Interviewer: The target is a NusA N-terminal domain-containing protein from Coprobacillaceae: MASNRKFMSALNALCEEKGIEKDVFLEMLKESIAKAYKKNYMVPEANVRVEINEKTGKIRLFEIRTVVDDLEDEDLEVSLDEAHDINPNYQVGDIVETESDVD

The starting design is a 67-residue minibinder: SEEEMERVAEELLRLAEEESNPERRIVLEALLDAHRQMMELFRDDPEKQDRIAELFRAMIEDFREEN

Co-folded model of the target and the binder:
């Protein structure tokens, strides 16, 4: 997405000139991206955290799941065995973040 | 103005409905949602409404140029 830098530069300039708080706008945009991602790839109840690089406009998305011993919903939960592949100290009830390969 | 913001929202909706690439559609849906939130936040501020519409139109043009 080569044009993201041009977009981010324009966004920064316009927010500064027009009194729109850039941080407020970016947080709103992150929320909106998370909503759209869950609608298309997960469920609305899922937890997703989004980061936007302010210079390049690159979007990074992290799926947030709870460790359980009896997996019922892969969008909300991760099994203890799978969590132990990431970090053997994870316990049932812990929160795990994994980066999505969305771009 | 509210009219300008509504036109931008309509364009974003149309683009999202027409977009076949799921990743690009996610971006368009996010822009539509963000634009709608800005419409509500600045409902009583016509000058910011015009600037917001200008911002989102620029983002739409940038989105189109990626292809």
């Amino acid at each position: 997405m080569a044009s993201n830098r041009k977009f981010m530069s324009a966004l920064n300039a316009l927010c500064e000139e027009k009194g729109i708080e850039k941080d407020v706008f970016l947080e709103m945009l992150k929320e909106s991206i998370a909503k759209a991602y869950k609608k298309n790839y997960m469920v609305p109840e899922a937890n997703v955290r989004v980061e936007i690089n302010e210079k390049t406009g690159k979007i990074r998305l992290f799926e947030i799941r709870t460790v359980v011993d009896d997996l019922e919903d892969e969008d909300l939960e991760v099994s203890l065995d799978e969590a132990h592949d990431i970090n053997p100290n994870y316990q049932v009830g812990d929160i795990v973040e994994t980066e999505s390969d969305v771009d | 103005s509210e009219e300008e913001m509504e036109r931008v929202a309509e364009e974003l909706l149309r683009l999202a409905e027409e977009e076949s690439n799921p990743e690009r559609r996610i971006v368009l849906e996010a822009l539509l949602d963000a634009h709608r939130q800005m419409m509500e936040l600045f409902r009583d501020d016509p000058e910011k409404q015009d600037r917001i519409a200008e911002l989102f139109r620029a983002m739409i043009e940038d989105f189109r140029e990626e292809n």

How does it sit?

Designer: Its second helix runs along the target from Phe25 to Tyr41, while its third covers target Phe7, Leu11, Leu14 and Phe25. All structures and binding outcomes here are computed, not measured.

Interviewer: True or false: replacing binder isoleucine 26 to aspartate and aspartate 33 to histidine would improve binding.

Designer: False, the mutant is predicted to underperform. Binder Ile26 nestles against target Ala36, Tyr37, Asn40 and Tyr41, while binder Asp33 hydrogen-bonds to target Ser32 and pairs with Lys35. The mutant cannot be placed reliably, and either replacement could be responsible.

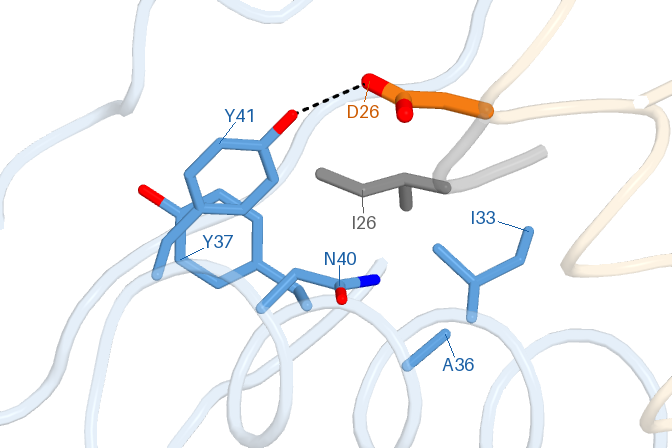
Isoleucine 26 to aspartate near target Ala36, Tyr37 and Tyr41, with the old side chain gray, the new orange and target residues blue. Here and below, any dashes link polar atoms that lie close in one sampled model; only those that persist from model to model count as bonds in the text.

Interviewer: Does phenylalanine 56 to methionine enhance binding?

Designer: No, predicted binding is essentially unaltered. The ring rests on target Phe25, which methionine only grazes, so that contact seems dispensable.

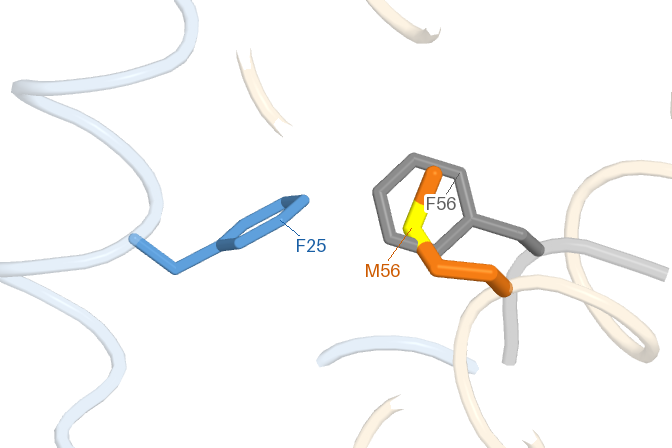
Phenylalanine 56 to methionine beside target Phe25.

Interviewer: Which direction does binding move with glutamine 37 to glutamate?

Designer: Downward, in the prediction. Glutamine lies against target Met28 and hydrogen-bonds to Ser32. Glutamate leaves the pose uncertain, perhaps because target Glu31 repels it.

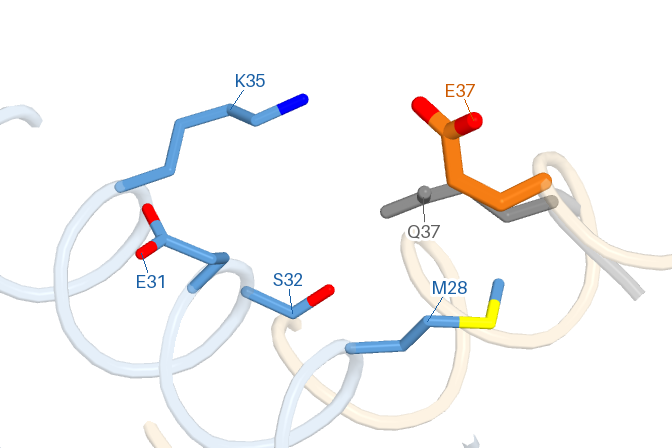
Glutamine 37 to glutamate near target Met28, Glu31 and Ser32.

Interviewer: How would you categorise isoleucine 26 to arginine?

Designer: Affinity-reducing, as modelled. No dependable binding arrangement emerges. The largely hydrophobic patch around target Tyr37 and Tyr41 probably accommodates a charge poorly.

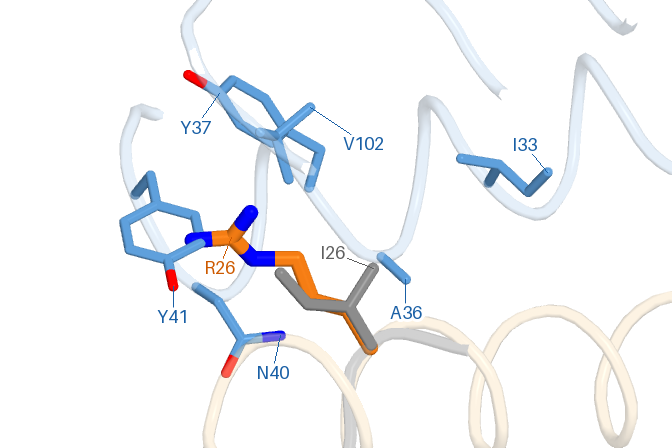
Isoleucine 26 to arginine, overlaid on the earlier pose, near target Tyr37 and Tyr41.

Interviewer: Would isoleucine 26 to valine outperform the current lead, still our starting design?

Designer: No, they are expected to tie. Valine, also branched and hydrophobic, keeps the same target neighbours, and binder Glu23 adds a backbone hydrogen bond with target Tyr41.

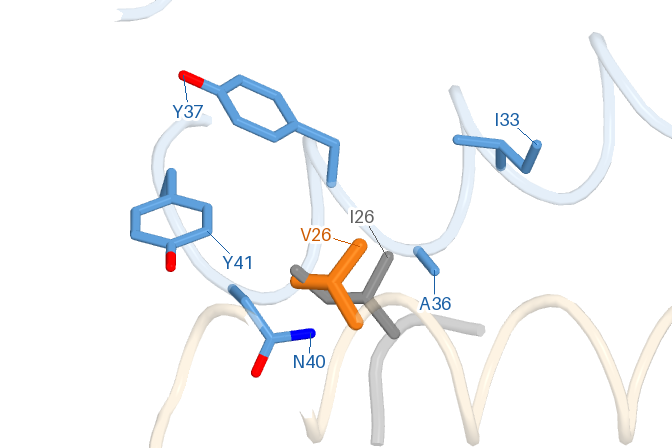
Isoleucine 26 to valine near target Ala36, Tyr37 and Tyr41.

Interviewer: Does alanine 34 to glycine strengthen binding?

Designer: No, it reduces predicted binding. Alanine makes a backbone hydrogen bond with target Ser32. Glycine could too, yet its pose is unresolved; its flexibility may loosen the helix.

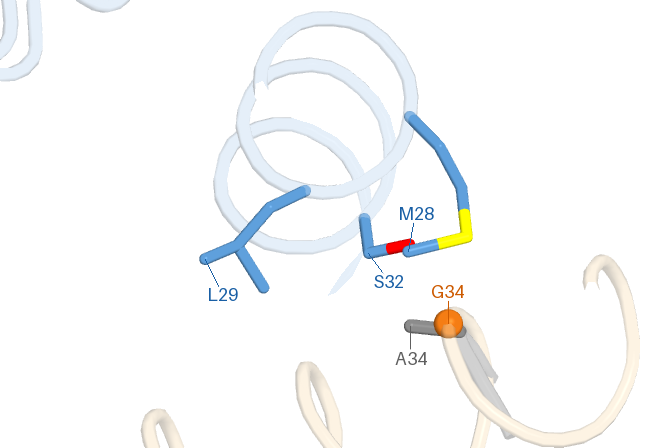
Alanine 34 to glycine near target Leu29 and Ser32.

Interviewer: Which way does arginine 51 to alanine move binding?

Designer: Upward, by prediction, and this becomes the current lead. Arginine puts a positive charge beside target Lys18. Alanine touches Lys18 and Leu14, presumably relieving repulsion and crowding. Binder Arg25 also gains a hydrogen bond to target Asn40.

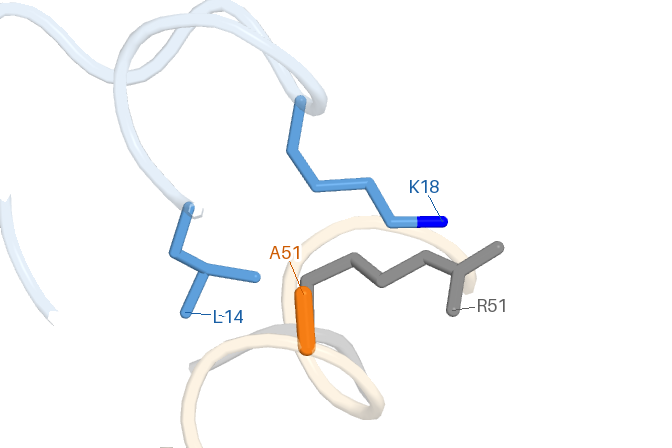
Arginine 51 to alanine beside target Leu14 and Lys18.

Interviewer: How do you class alanine 34 to glutamine with leucine 55 to lysine?

Designer: As lowering computed affinity. Glutamine trades the backbone bond with target Ser32 for contact with Phe25 and Leu29. Lysine pairs with target Glu17 and keeps Leu14, but loses Ala10 and Leu11. Lost hydrophobic packing may matter, though the replacements aren't separated.

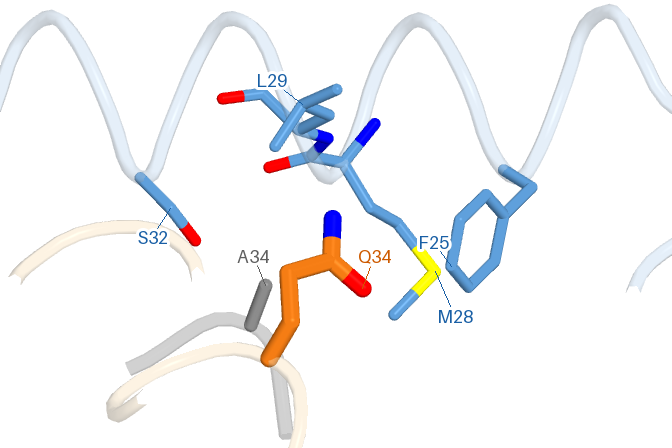
Alanine 34 to glutamine near target Phe25, Leu29 and Ser32.

Interviewer: True or false: alanine 30 to threonine with aspartate 33 to glutamate would beat the current lead.

Designer: False, it is predicted to fall far behind. Binder Ala30 sits against target Ser32 and Ile33, and binder Asp33 engages target Ser32 and Lys35. The mutant has no trustworthy pose; either larger side chain might crowd this stretch.

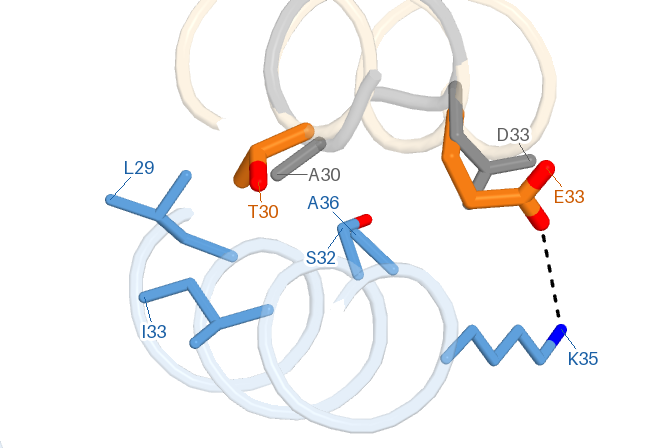
Alanine 30 to threonine and aspartate 33 to glutamate near target Ser32, Ile33 and Lys35.

Interviewer: Does valine 27 to leucine with glutamine 37 to arginine enhance binding?

Designer: Yes, in the model, making this the current lead. Leucine touches target Met1, as valine does. Arginine keeps target Met28 and exchanges the Ser32 hydrogen bond for a Glu31 salt bridge, although binder links to target Lys39 and Asn40 drop away. Charge pairing plausibly helps, but leucine may contribute.

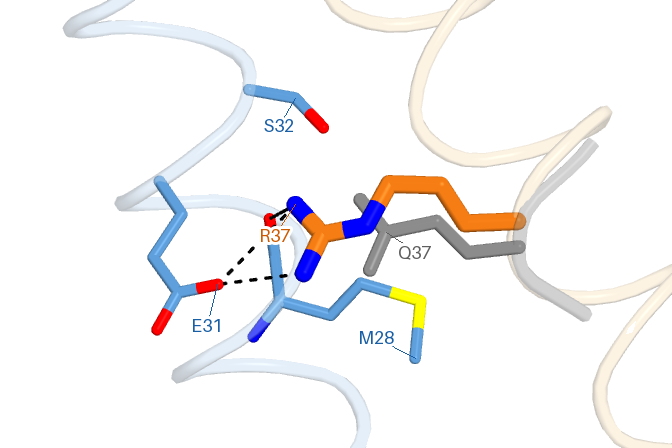
Glutamine 37 to arginine near target Met28, Glu31 and Ser32.

Interviewer: Where does binding go with isoleucine 26 to glutamate and lysine 48 to serine?

Designer: Sharply downward, the prediction says. Binder Ile26 normally meets the target's tyrosine patch, and binder Lys48 meets target Ile20. The mutant's placement is uncertain. Charge at 26 is again suspect, though serine could share the blame.

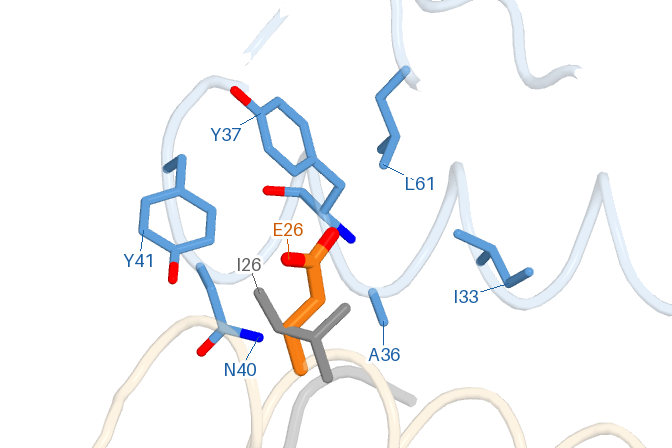
Isoleucine 26 to glutamate near target Ala36, Tyr37 and Tyr41.

Interviewer: Categorise arginine 25 to proline with aspartate 62 to glycine.

Designer: Predicted to be affinity-reducing. Proline gives up a faint contact with target Asn40. Glycine loses the salt bridge to target Lys6 and merely brushes Asn4. Both can destabilise helices, which may outweigh binder Glu29 regaining target Lys39.

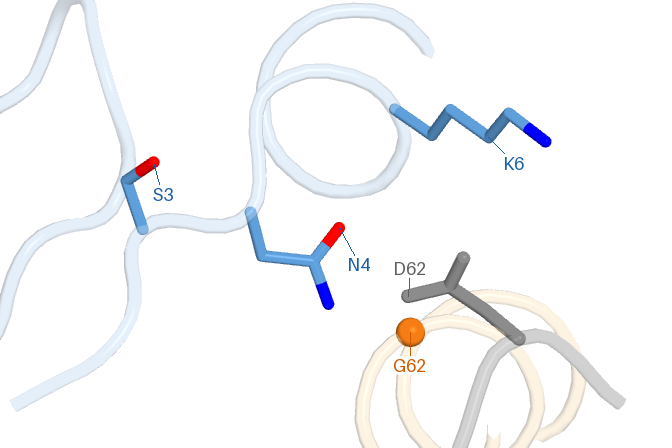
Aspartate 62 to glycine near target Asn4 and Lys6.

Interviewer: Would glutamate 66 to glutamine outperform the current lead?

Designer: No, they are modelled as about equal. Glutamate skims target Ser3, and glutamine skims Ala2 and Ser3, so this charge seems unimportant.

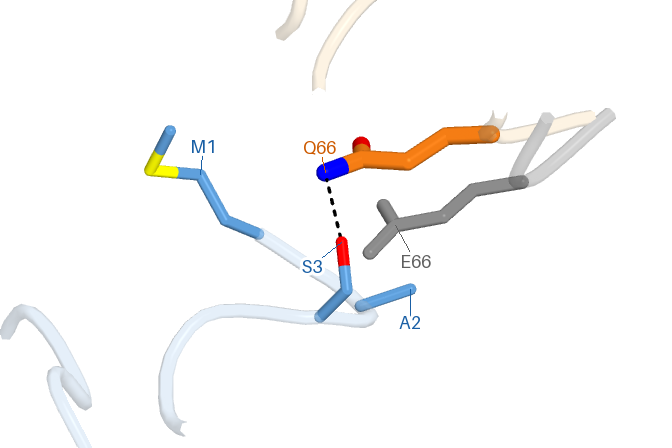
Glutamate 66 to glutamine near target Ala2 and Ser3.

Interviewer: Does arginine 24 to tyrosine with leucine 55 to proline improve binding?

Designer: No, expected binding weakens. Tyrosine reaches target Met1, where arginine has no lasting partner. Proline keeps target Ala10 and Leu14 but loses Phe7, Leu11 and Phe25, and may bend the helix. It is the likelier cause, though not isolated.

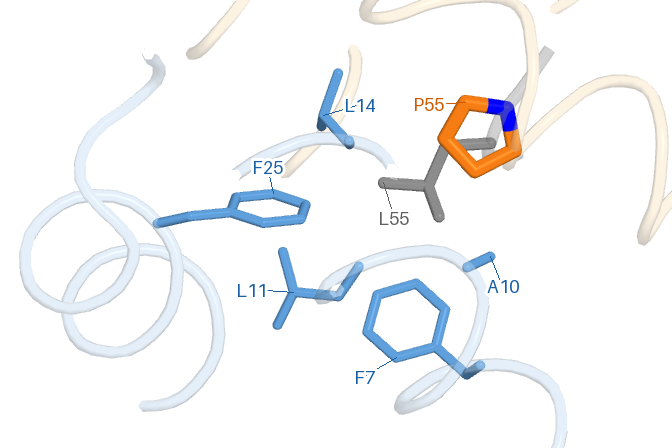
Leucine 55 to proline near target Phe7, Leu11, Leu14 and Phe25.

Interviewer: Which direction does arginine 37 to leucine take binding?

Designer: Far downward, as computed. The salt bridge to target Glu31 disappears, and leucine hardly reaches Met28 and Ser32. This site appears to want a long polar side chain, preferably positive.

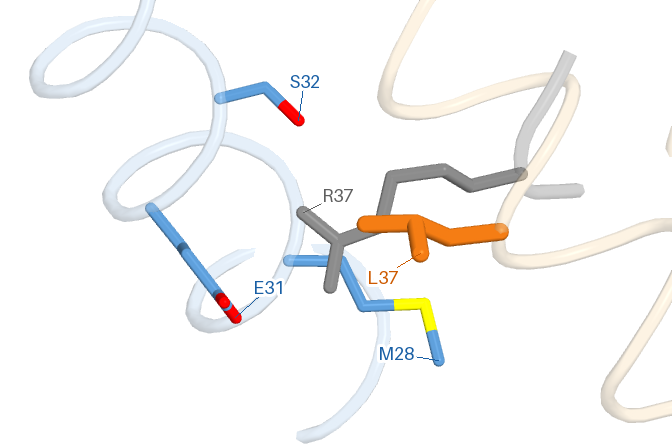
Arginine 37 to leucine near target Met28, Glu31 and Ser32.

Interviewer: What category fits methionine 59 to tryptophan?

Designer: Strongly affinity-enhancing, by prediction, so it becomes the current lead. Both residues contact target Phe7, but tryptophan's broad ring may cover it better. Farther away, binder Pro22, Arg25 and Glu29 pick up target Tyr41, Asn40 and Lys39 respectively, suggesting better overall seating.

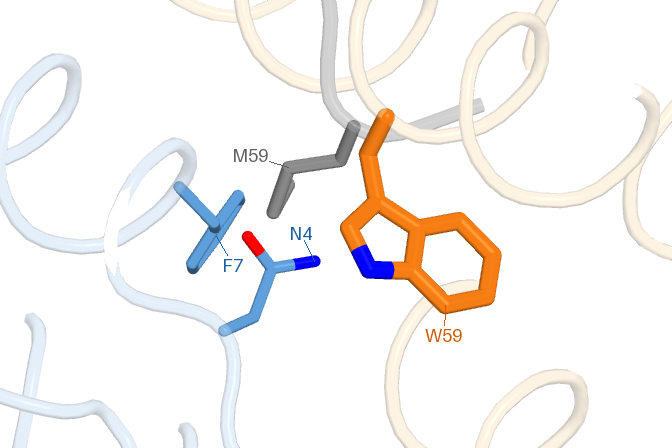
Methionine 59 to tryptophan near target Asn4 and Phe7.

Interviewer: True or false: leucine 55 to isoleucine would surpass the current lead.

Designer: False, it is expected to underperform. Its target neighbours are unchanged, so local contacts don't explain this. The second helix may shift: it gains contacts around target Met28, Leu29 and Ser32 but loses some with Tyr37, Asn40 and Tyr41.

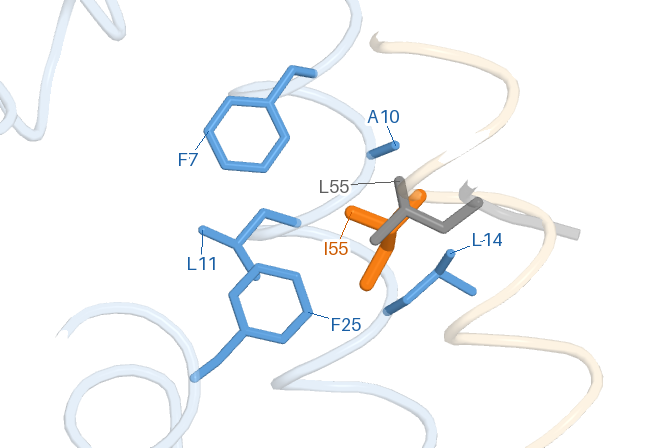
Leucine 55 to isoleucine near target Phe7, Leu11, Leu14 and Phe25.

Interviewer: Does alanine 51 to methionine enhance binding?

Designer: No, predicted binding drops greatly. Methionine adds target Leu14 and Ile20 to alanine's Lys18 contact, yet distant links to target Lys39, Asn40 and Tyr41 vanish. Bulk here may lever the binder out of position.

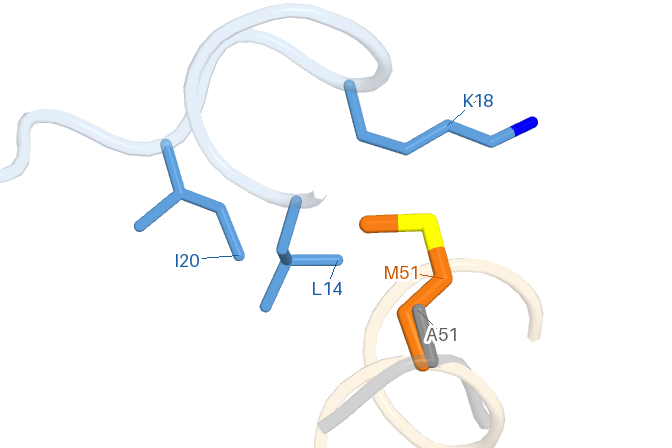
Alanine 51 to methionine near target Leu14, Lys18 and Ile20.

Interviewer: Which design comes out best overall?

Designer: The one combining valine 27 to leucine, glutamine 37 to arginine, arginine 51 to alanine and methionine 59 to tryptophan. It has a confidently modelled interface and is predicted to bind far better than the start: SEEEMERVAEELLRLAEEESNPERRILLEALLDAHRRMMELFRDDPEKQDAIAELFRAWIEDFREEN

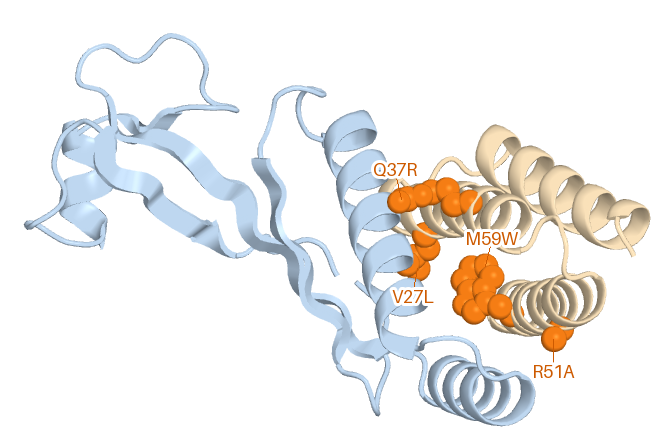
The final complex, with the target pale blue, the binder pale orange and changed side chains as orange spheres.

Interviewer: What does this target want from a binder?

Designer: The predictions favor hydrophobic anchors on both binding helices: isoleucine or valine at 26 against target Tyr37 and Tyr41, leucine at 55 among target Phe7, Leu11, Leu14 and Phe25, and tryptophan at 59 on target Phe7. They favor arginine at 37 facing target Glu31, and small alanines at 34 and 51. Binder Ala30 and the salt bridges from binder Asp33 and Asp62 to target Lys35 and Lys6 look worth keeping, though that evidence comes from paired replacements. Position 56 tolerates methionine, and 66 glutamine.

They disfavor charge at 26, glutamate or leucine at 37, bulk at 51, even isoleucine at 55, and probably glycine or proline within the binding helices.